Designing a minibinder against a winged helix-turn-helix regulator

A tyrosine on a loop, next to a helix rich in leucines and glutamates, is the landmark of this site. The target is a winged helix-turn-helix transcriptional regulator from unclassified Theionarchaea, possibly just one domain of it. Every structure and effect here comes from computation, with no binding measurements behind it.

Target sequence: MKNLFLNEKKALVMMNLLSGADYIRHIAESSNTMYPHALQTLKLLEKKGYVNSAKEGRIRMYQLTEEGEKVASLIQELWELTQNQEVK

Starting 75-residue binder: SAEEIAIYERMAEALTEGQLETVLEILRSFLREAPNRPSVTPEDVRRVRVMRTVLRRVLARKRAERLATGEPPSQ

The two are predicted to dock like this:
């Protein structure tokens, strides 16, 4: 499965959050993104209203807002279209 | 295909102008980097170009409709 958005931190982070709320170290690893860049991306997405966060115990969890889910879903659809071409 | 275009239009219609601009930035970045990625095929590029065209058309329509109703831009 090829990753067409490998250099697009916003897209990778948002697509990974479609699976549910997550914490920053896992988000960085799952998005193939360095921790500082993942943090910058999450802060940008929070300012745009696409992500929010809350503490669950000692860990801050990030999740998509309703508006963020709309954007992430479109990005996911784009990604899936390019993969289906390789299968035939 | 016309069916895929209609799907993209419907999904784009659910987005605000700002959200559409964010997705368009992502598509532009993909197209800029595509020559540097051997796994990206010419068909991938053509499809993303179609998506970019559709999203730009929807954004332009939303902007025109907002101006026609007299609504000020959100600031």
């Amino acid at each position: 499965m090829k990753n067409l958005f490998l250099n697009e931190k916003k897209a990778l982070v948002m697509m990974n959050l479609l699976s549910g709320a997550d914490y920053i170290r896992h988000i960085a690893e799952s998005s193939n993104t360095m921790y500082p860049h993942a943090l910058q991306t999450l802060k940008l997405l929070e300012k745009k209203g696409y992500v929010n966060s809350a503490k669950e115990g000692r860990i801050r969890m990030y999740q998509l807002t309703e508006e963020g889910e709309k954007v992430a879903s479109l990005i996911q659809e784009l990604w899936e279209l390019t993969q289906n071409q390789e299968v035939k | 295909s016309a069916e895929e275009i209609a799907i993209y239009e419907r999904m784009a219609e659910a987005l605000t102008e700002g959200q559409l601009e964010t997705v368009l930035e992502i598509l532009r970045s993909f197209l800029r980097e595509a020559p540097n990625r051997p796994s990206v095929t010419p068909e991938d590029v053509r499809r993303v170009r179609v998506m970019r065209t559709v999203l730009r058309r929807v954004l332009a329509r939303k902007r025109a409709e907002r101006l026609a109703t007299g609504e000020p831009p959100s600031q």

At the start, three binder helices meet the target. Binder M11, V23 and M51 cover target L74 and L78, while binder Q19 and T22 lie against that tyrosine, Y50. Each design is made from, and compared with, the best so far: the incumbent.

1. E13D is predicted to be neutral. Neither acid at this position in binder helix 1 keeps up any contact with the target, so shortening the side chain probably matters little. The starting design remains the incumbent.

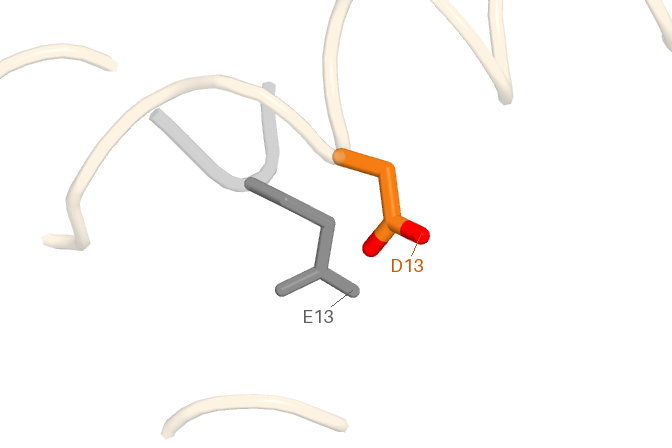
E13D, with no target residue near enough to draw; in all close-ups the old side chain is gray, the new one orange and target residues blue. These views use one predicted model apiece and draw its polar contacts as dashes; some don't hold up in repeat predictions, and the text doesn't count them.

2. R47K leaves predicted binding about the same and is not kept. In helix 3, the arginine hydrogen-bonds to the backbone of target L81 and rests against Q85. Lysine bonds instead to the target's T82 backbone and to Q85, apparently an even trade between flexible, positive side chains.

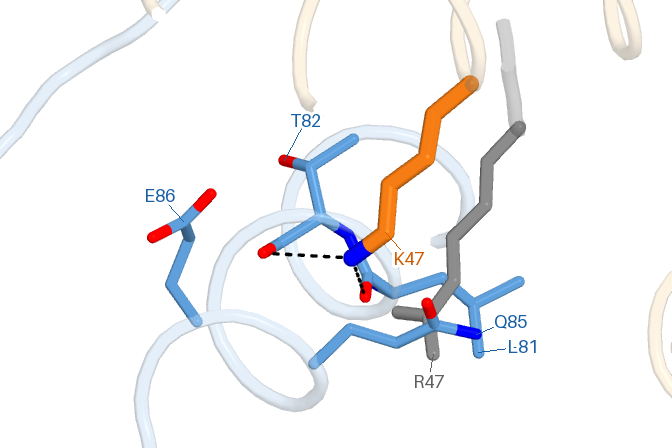
R47K beside target L81, T82 and Q85.

3. A14Y+Q19Y underperforms in silico and is dropped. Binder A14 has no lasting contact, whereas Q19, in helix 2, touches target Y50 and V71 and hydrogen-bonds to E67. The mutant cannot be placed reliably, so contacts offer no explanation, and either tyrosine could be responsible.

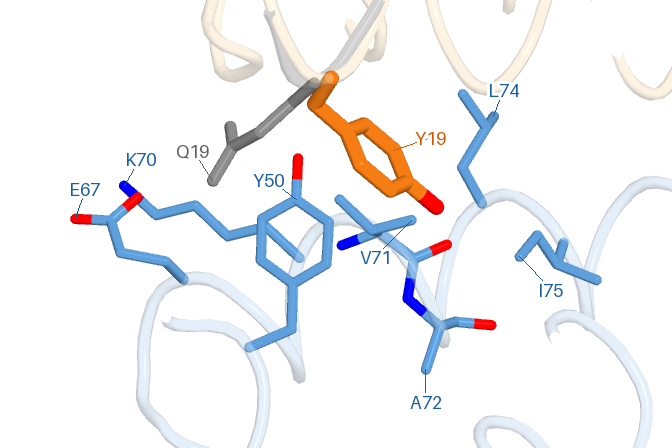
Q19Y, laid onto the earlier design's pose, near target Y50, E67 and V71.

4. L55P makes no appreciable difference in silico and is set aside. Neither residue holds a steady contact from this spot in helix 3, although binder E4 and Y8 gain some elsewhere. Proline usually disrupts helices, so I would not generalize from this tolerance.

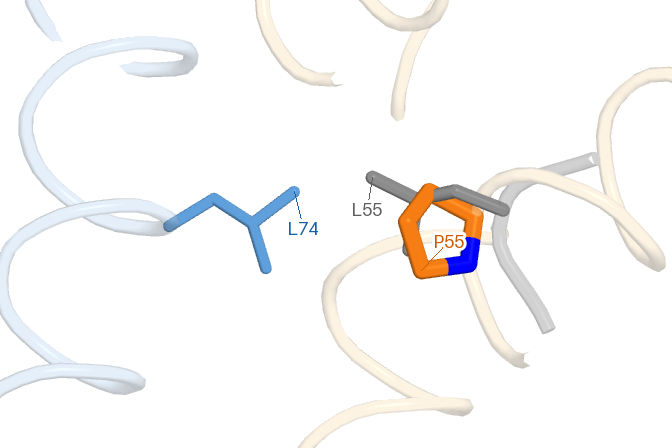
L55P near target L74.

5. D44Q is expected to be a much stronger binder and becomes the incumbent. The aspartate in helix 3 forms a salt bridge with target K2 and touches L4; glutamine lies against target T82 instead. Elsewhere, binder E25 pairs with target K10 and binder R37 bonds to target N7, while a few contacts around target E67 and K70 lapse. The longer, neutral side chain may let the binder seat better, even at the cost of a salt bridge.

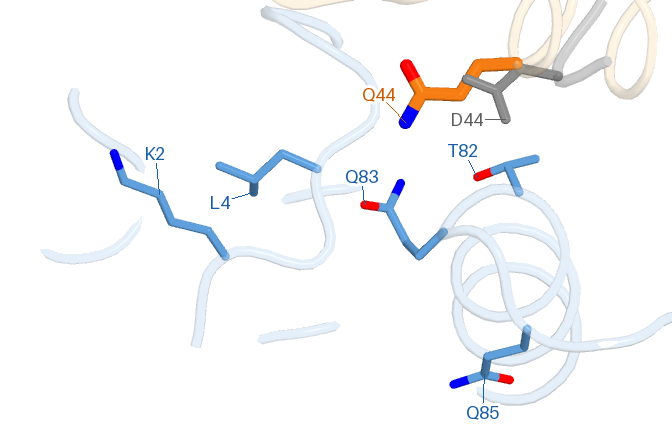
D44Q with target K2, L4 and T82.

6. L27A outperforms the incumbent in silico and replaces it. The leucine in helix 2 leans on target F5; with alanine the pose shifts, and the position meets target L78. Binder I26 also reaches L78, while binder M11 leaves target L78 and L81 for S73. Removing bulk plausibly lets helix 2 settle against the target's leucines.

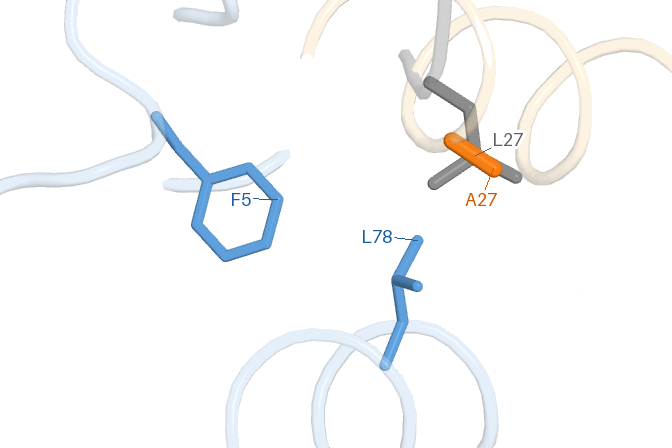
L27A with target F5 and L78.

7. T22D is predicted to strengthen binding and is carried forward. Threonine in helix 2 simply rests on target Y50, whereas aspartate hydrogen-bonds to it and forms a salt bridge with target K48. A carboxylate suits these neighboring donors, which seems to outweigh the loss of polar links to target K10 and E8.

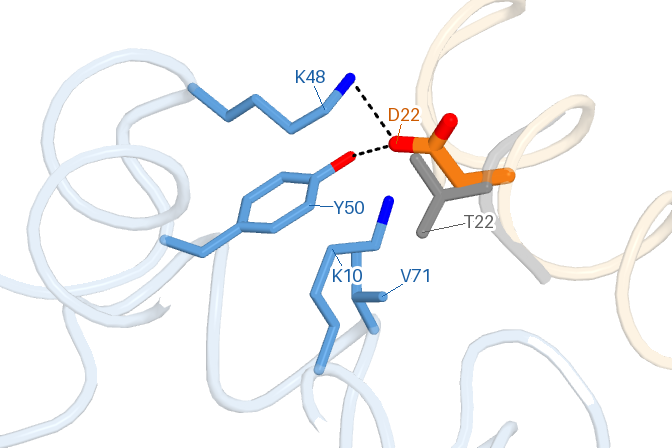
T22D beside target K48 and Y50.

8. I26E+S39I is predicted to be deleterious and is discarded. Binder I26 fits against target F5, I75 and L78; glutamate retains only I75 and brings its charge close to target E8. Loop position 39 only grazes the target with either residue. Repulsion and lost hydrophobic contact at 26 are the likelier cause, though the mutations are not separated.

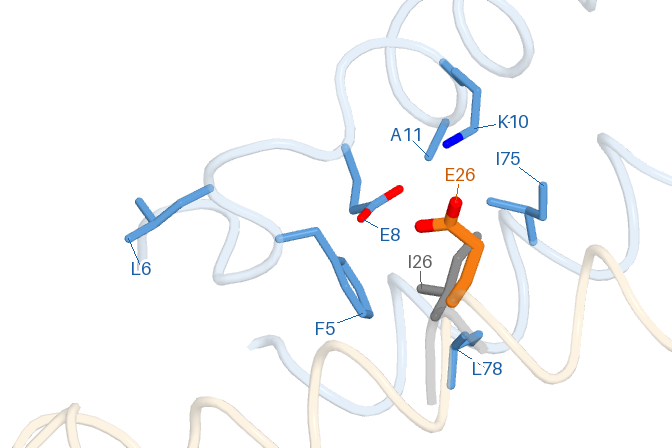
I26E among target F5, E8, I75 and L78.

9. L15F is expected to be a far weaker binder and is not kept. This leucine, in the loop after helix 1, lies against target K70 and V71. The mutant has no dependable modelled placement, so the idea that a rigid ring does not fit here remains a guess.

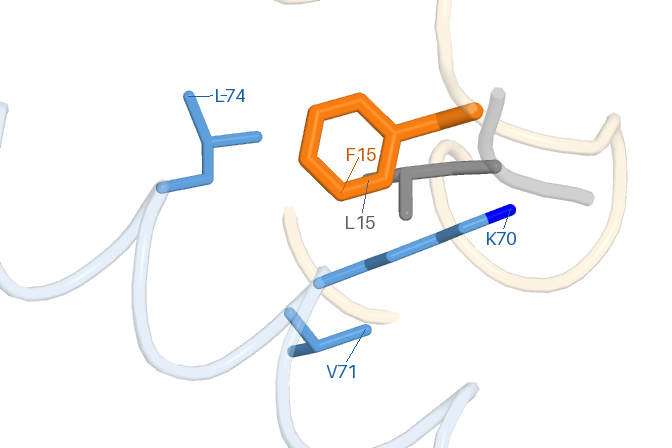
L15F near target K70, V71 and L74.

10. A12V underperforms badly in silico and is dropped. Alanine in helix 1 just brushes target L74; valine makes fuller contact, while binder M51 loses target E77. These small changes hardly explain so large an effect. The branched side chain may crowd the interface or sit poorly in the helix.

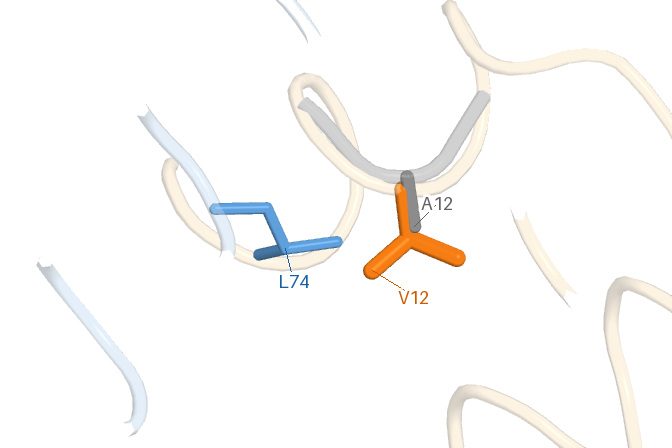
A12V beside target L74.

11. Q19I+V48F is predicted to weaken binding sharply and is rejected. Isoleucine cannot supply the side-chain hydrogen bond that binder Q19 makes to target E67, and phenylalanine enlarges binder V48, which sits against target L78 from helix 3. No trustworthy pose emerges, and this design cannot apportion the loss.

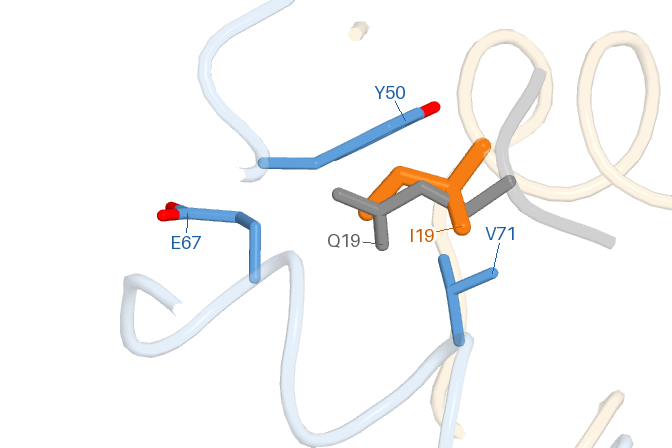
Q19I near target Y50, E67 and V71.

12. Y8F is predicted to be neutral, so the incumbent stands. Binder Y8, in helix 1, touches target E77. Phenylalanine adds target L74 and L78, but binder M51 loses L74 and E77. The hydroxyl appears dispensable, with contact merely redistributed.

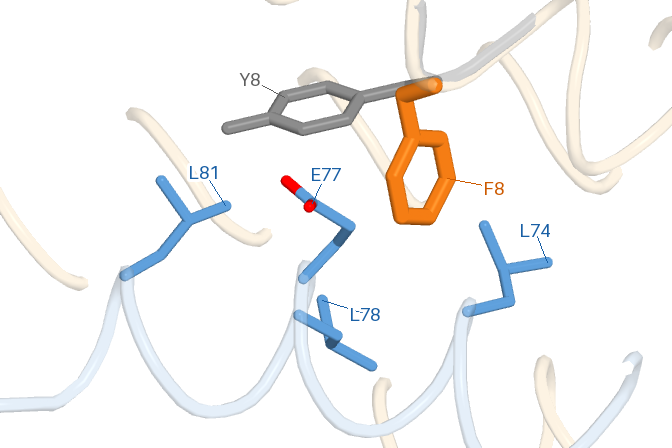
Y8F with target L74, E77 and L78.

13. Q44L is expected to be a much weaker binder and is discarded. In the incumbent, binder Q44 rests on target T82 and hydrogen-bonds to its backbone and to N84. Leucine touches target L81 and T82 but cannot make those bonds. Since glutamine also beats aspartate, an uncharged hydrogen-bond donor seems to suit this end of the target helix.

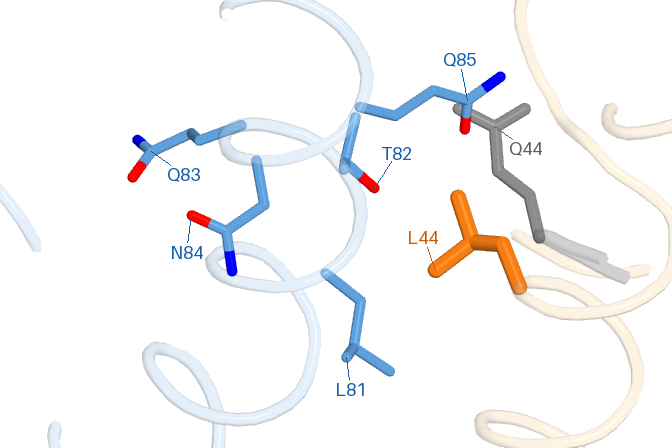
Q44L beside target L81, T82 and N84.

14. Q19S+I26L is predicted to be beneficial and becomes the incumbent. Serine keeps the hydrogen bond to target E67, gives up contact with V71 and adds a bond to Y50; nearby, binder T16 now bonds to E67 too. Leucine at 26 retains target I75 and exchanges F5 and L78 for E8 and A11. The richer polar network is an attractive explanation, but neither mutation is tested alone.

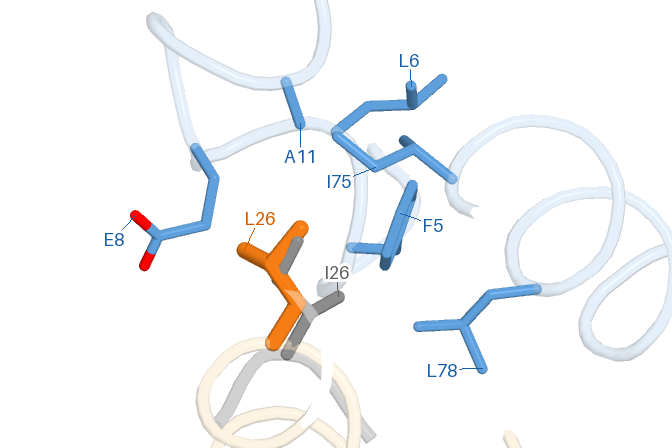
I26L among target F5, E8, A11, I75 and L78.

15. V48F is predicted to be strongly deleterious and is not kept. Valine touches target L78, and the ring extends to L81 and T82 as well. However, binder A27 loses target L78 and binder M51 loses target E77, suggesting that the bulk pries its neighbors away. This mutation could therefore account for the result in design 11, leaving Q19I's own effect unknown.

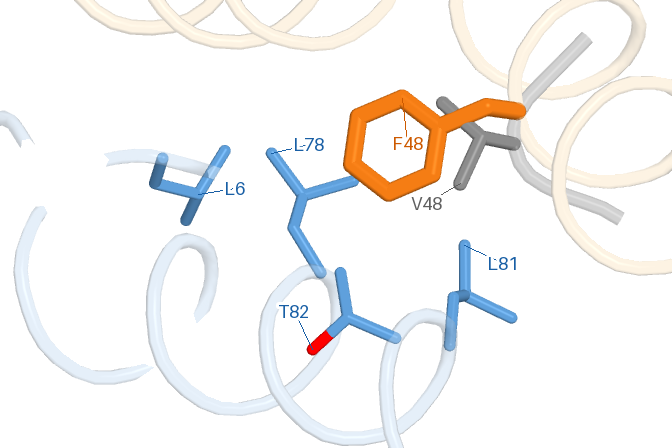
V48F against target L78, L81 and T82.

16. S39D leaves predicted binding essentially unchanged and is set aside. The loop serine has no persistent partner, and aspartate only skims target L4, which binder F30 now also contacts. Position 39 looks peripheral.

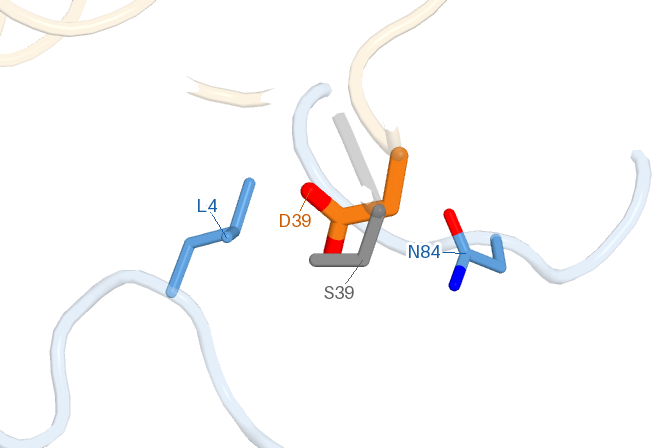
S39D near target L4 and N84.

17. R47W is predicted to weaken binding greatly and is dropped. Both side chains lie against target L81, and binder M51 loses target E77, so the contacts explain little. Given the earlier tolerance of lysine, flexibility or positive charge may matter here.

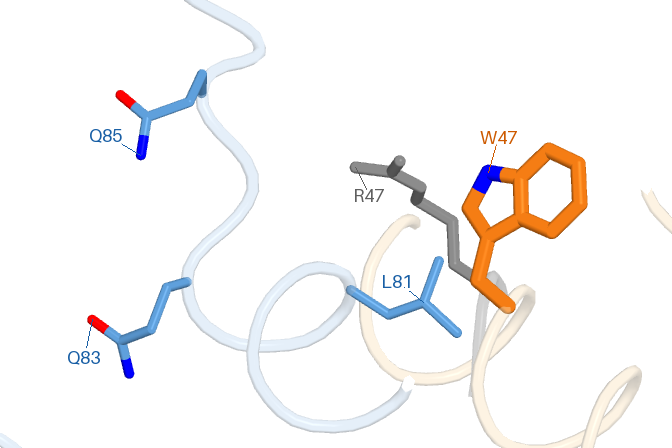
R47W near target L81, Q83 and Q85.

18. R37M performs about as well as the incumbent in silico and is not adopted. The loop arginine has no steady contact at this stage. Methionine lies along target M1, K2, N3 and L4, while binder L26 loses target A11. Covering a chain end, which may be mobile, apparently adds little.

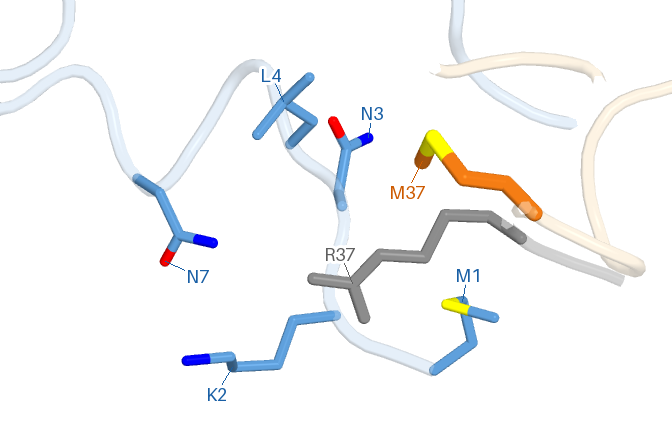
R37M alongside target M1, K2, N3 and L4.

The best overall is design 14, carrying Q19S+T22D+I26L+L27A+D44Q. It is expected to be a much stronger binder than the starting design, and its interface is modelled with confidence.

Final sequence: SAEEIAIYERMAEALTEGSLEDVLELARSFLREAPNRPSVTPEQVRRVRVMRTVLRRVLARKRAERLATGEPPSQ

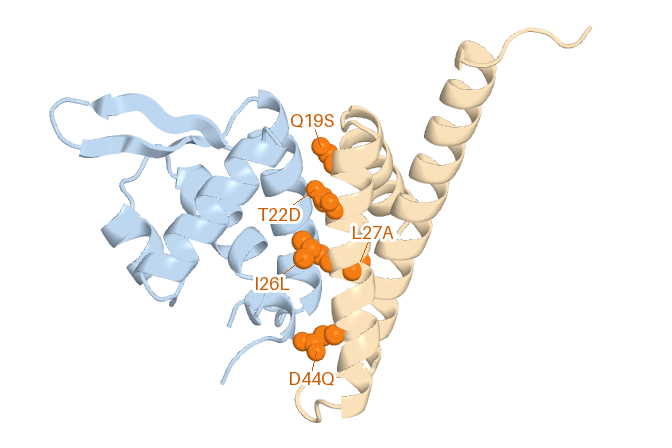
The final complex, with the target pale blue, the binder pale orange and side chains that differ from the start as orange spheres.

For this target, the predictions favor a closely fitted hydrophobic center with polar anchors on either side. Binder M11, L15, V23, L26, A27, V48 and M51 cover the face formed by target V71, L74, I75, L78 and L81, with binder Y8 and F30 at its margins. Small side chains are favored at binder positions 12 and 27, moderate aliphatic ones at 15, 26 and 48, and either tyrosine or phenylalanine at 8.

On one side, the favored arrangement has aspartate at binder position 22 facing target K48 and Y50, and serine at 19, supported by T16, bonding to target E67. Serine's advantage is known only in combination with I26L. On the other side, the predictions favor glutamine at binder position 44 for the backbone of target T82, and arginine or lysine at 47.

They argue against large rings at binder positions 15, 47 and 48, valine at 12, leucine or aspartate at 44, and probably an acid at 26, near target E8. Extra contact is not enough: A12V and V48F both touch more of the target at the mutated position, yet both are predicted to bind far more weakly.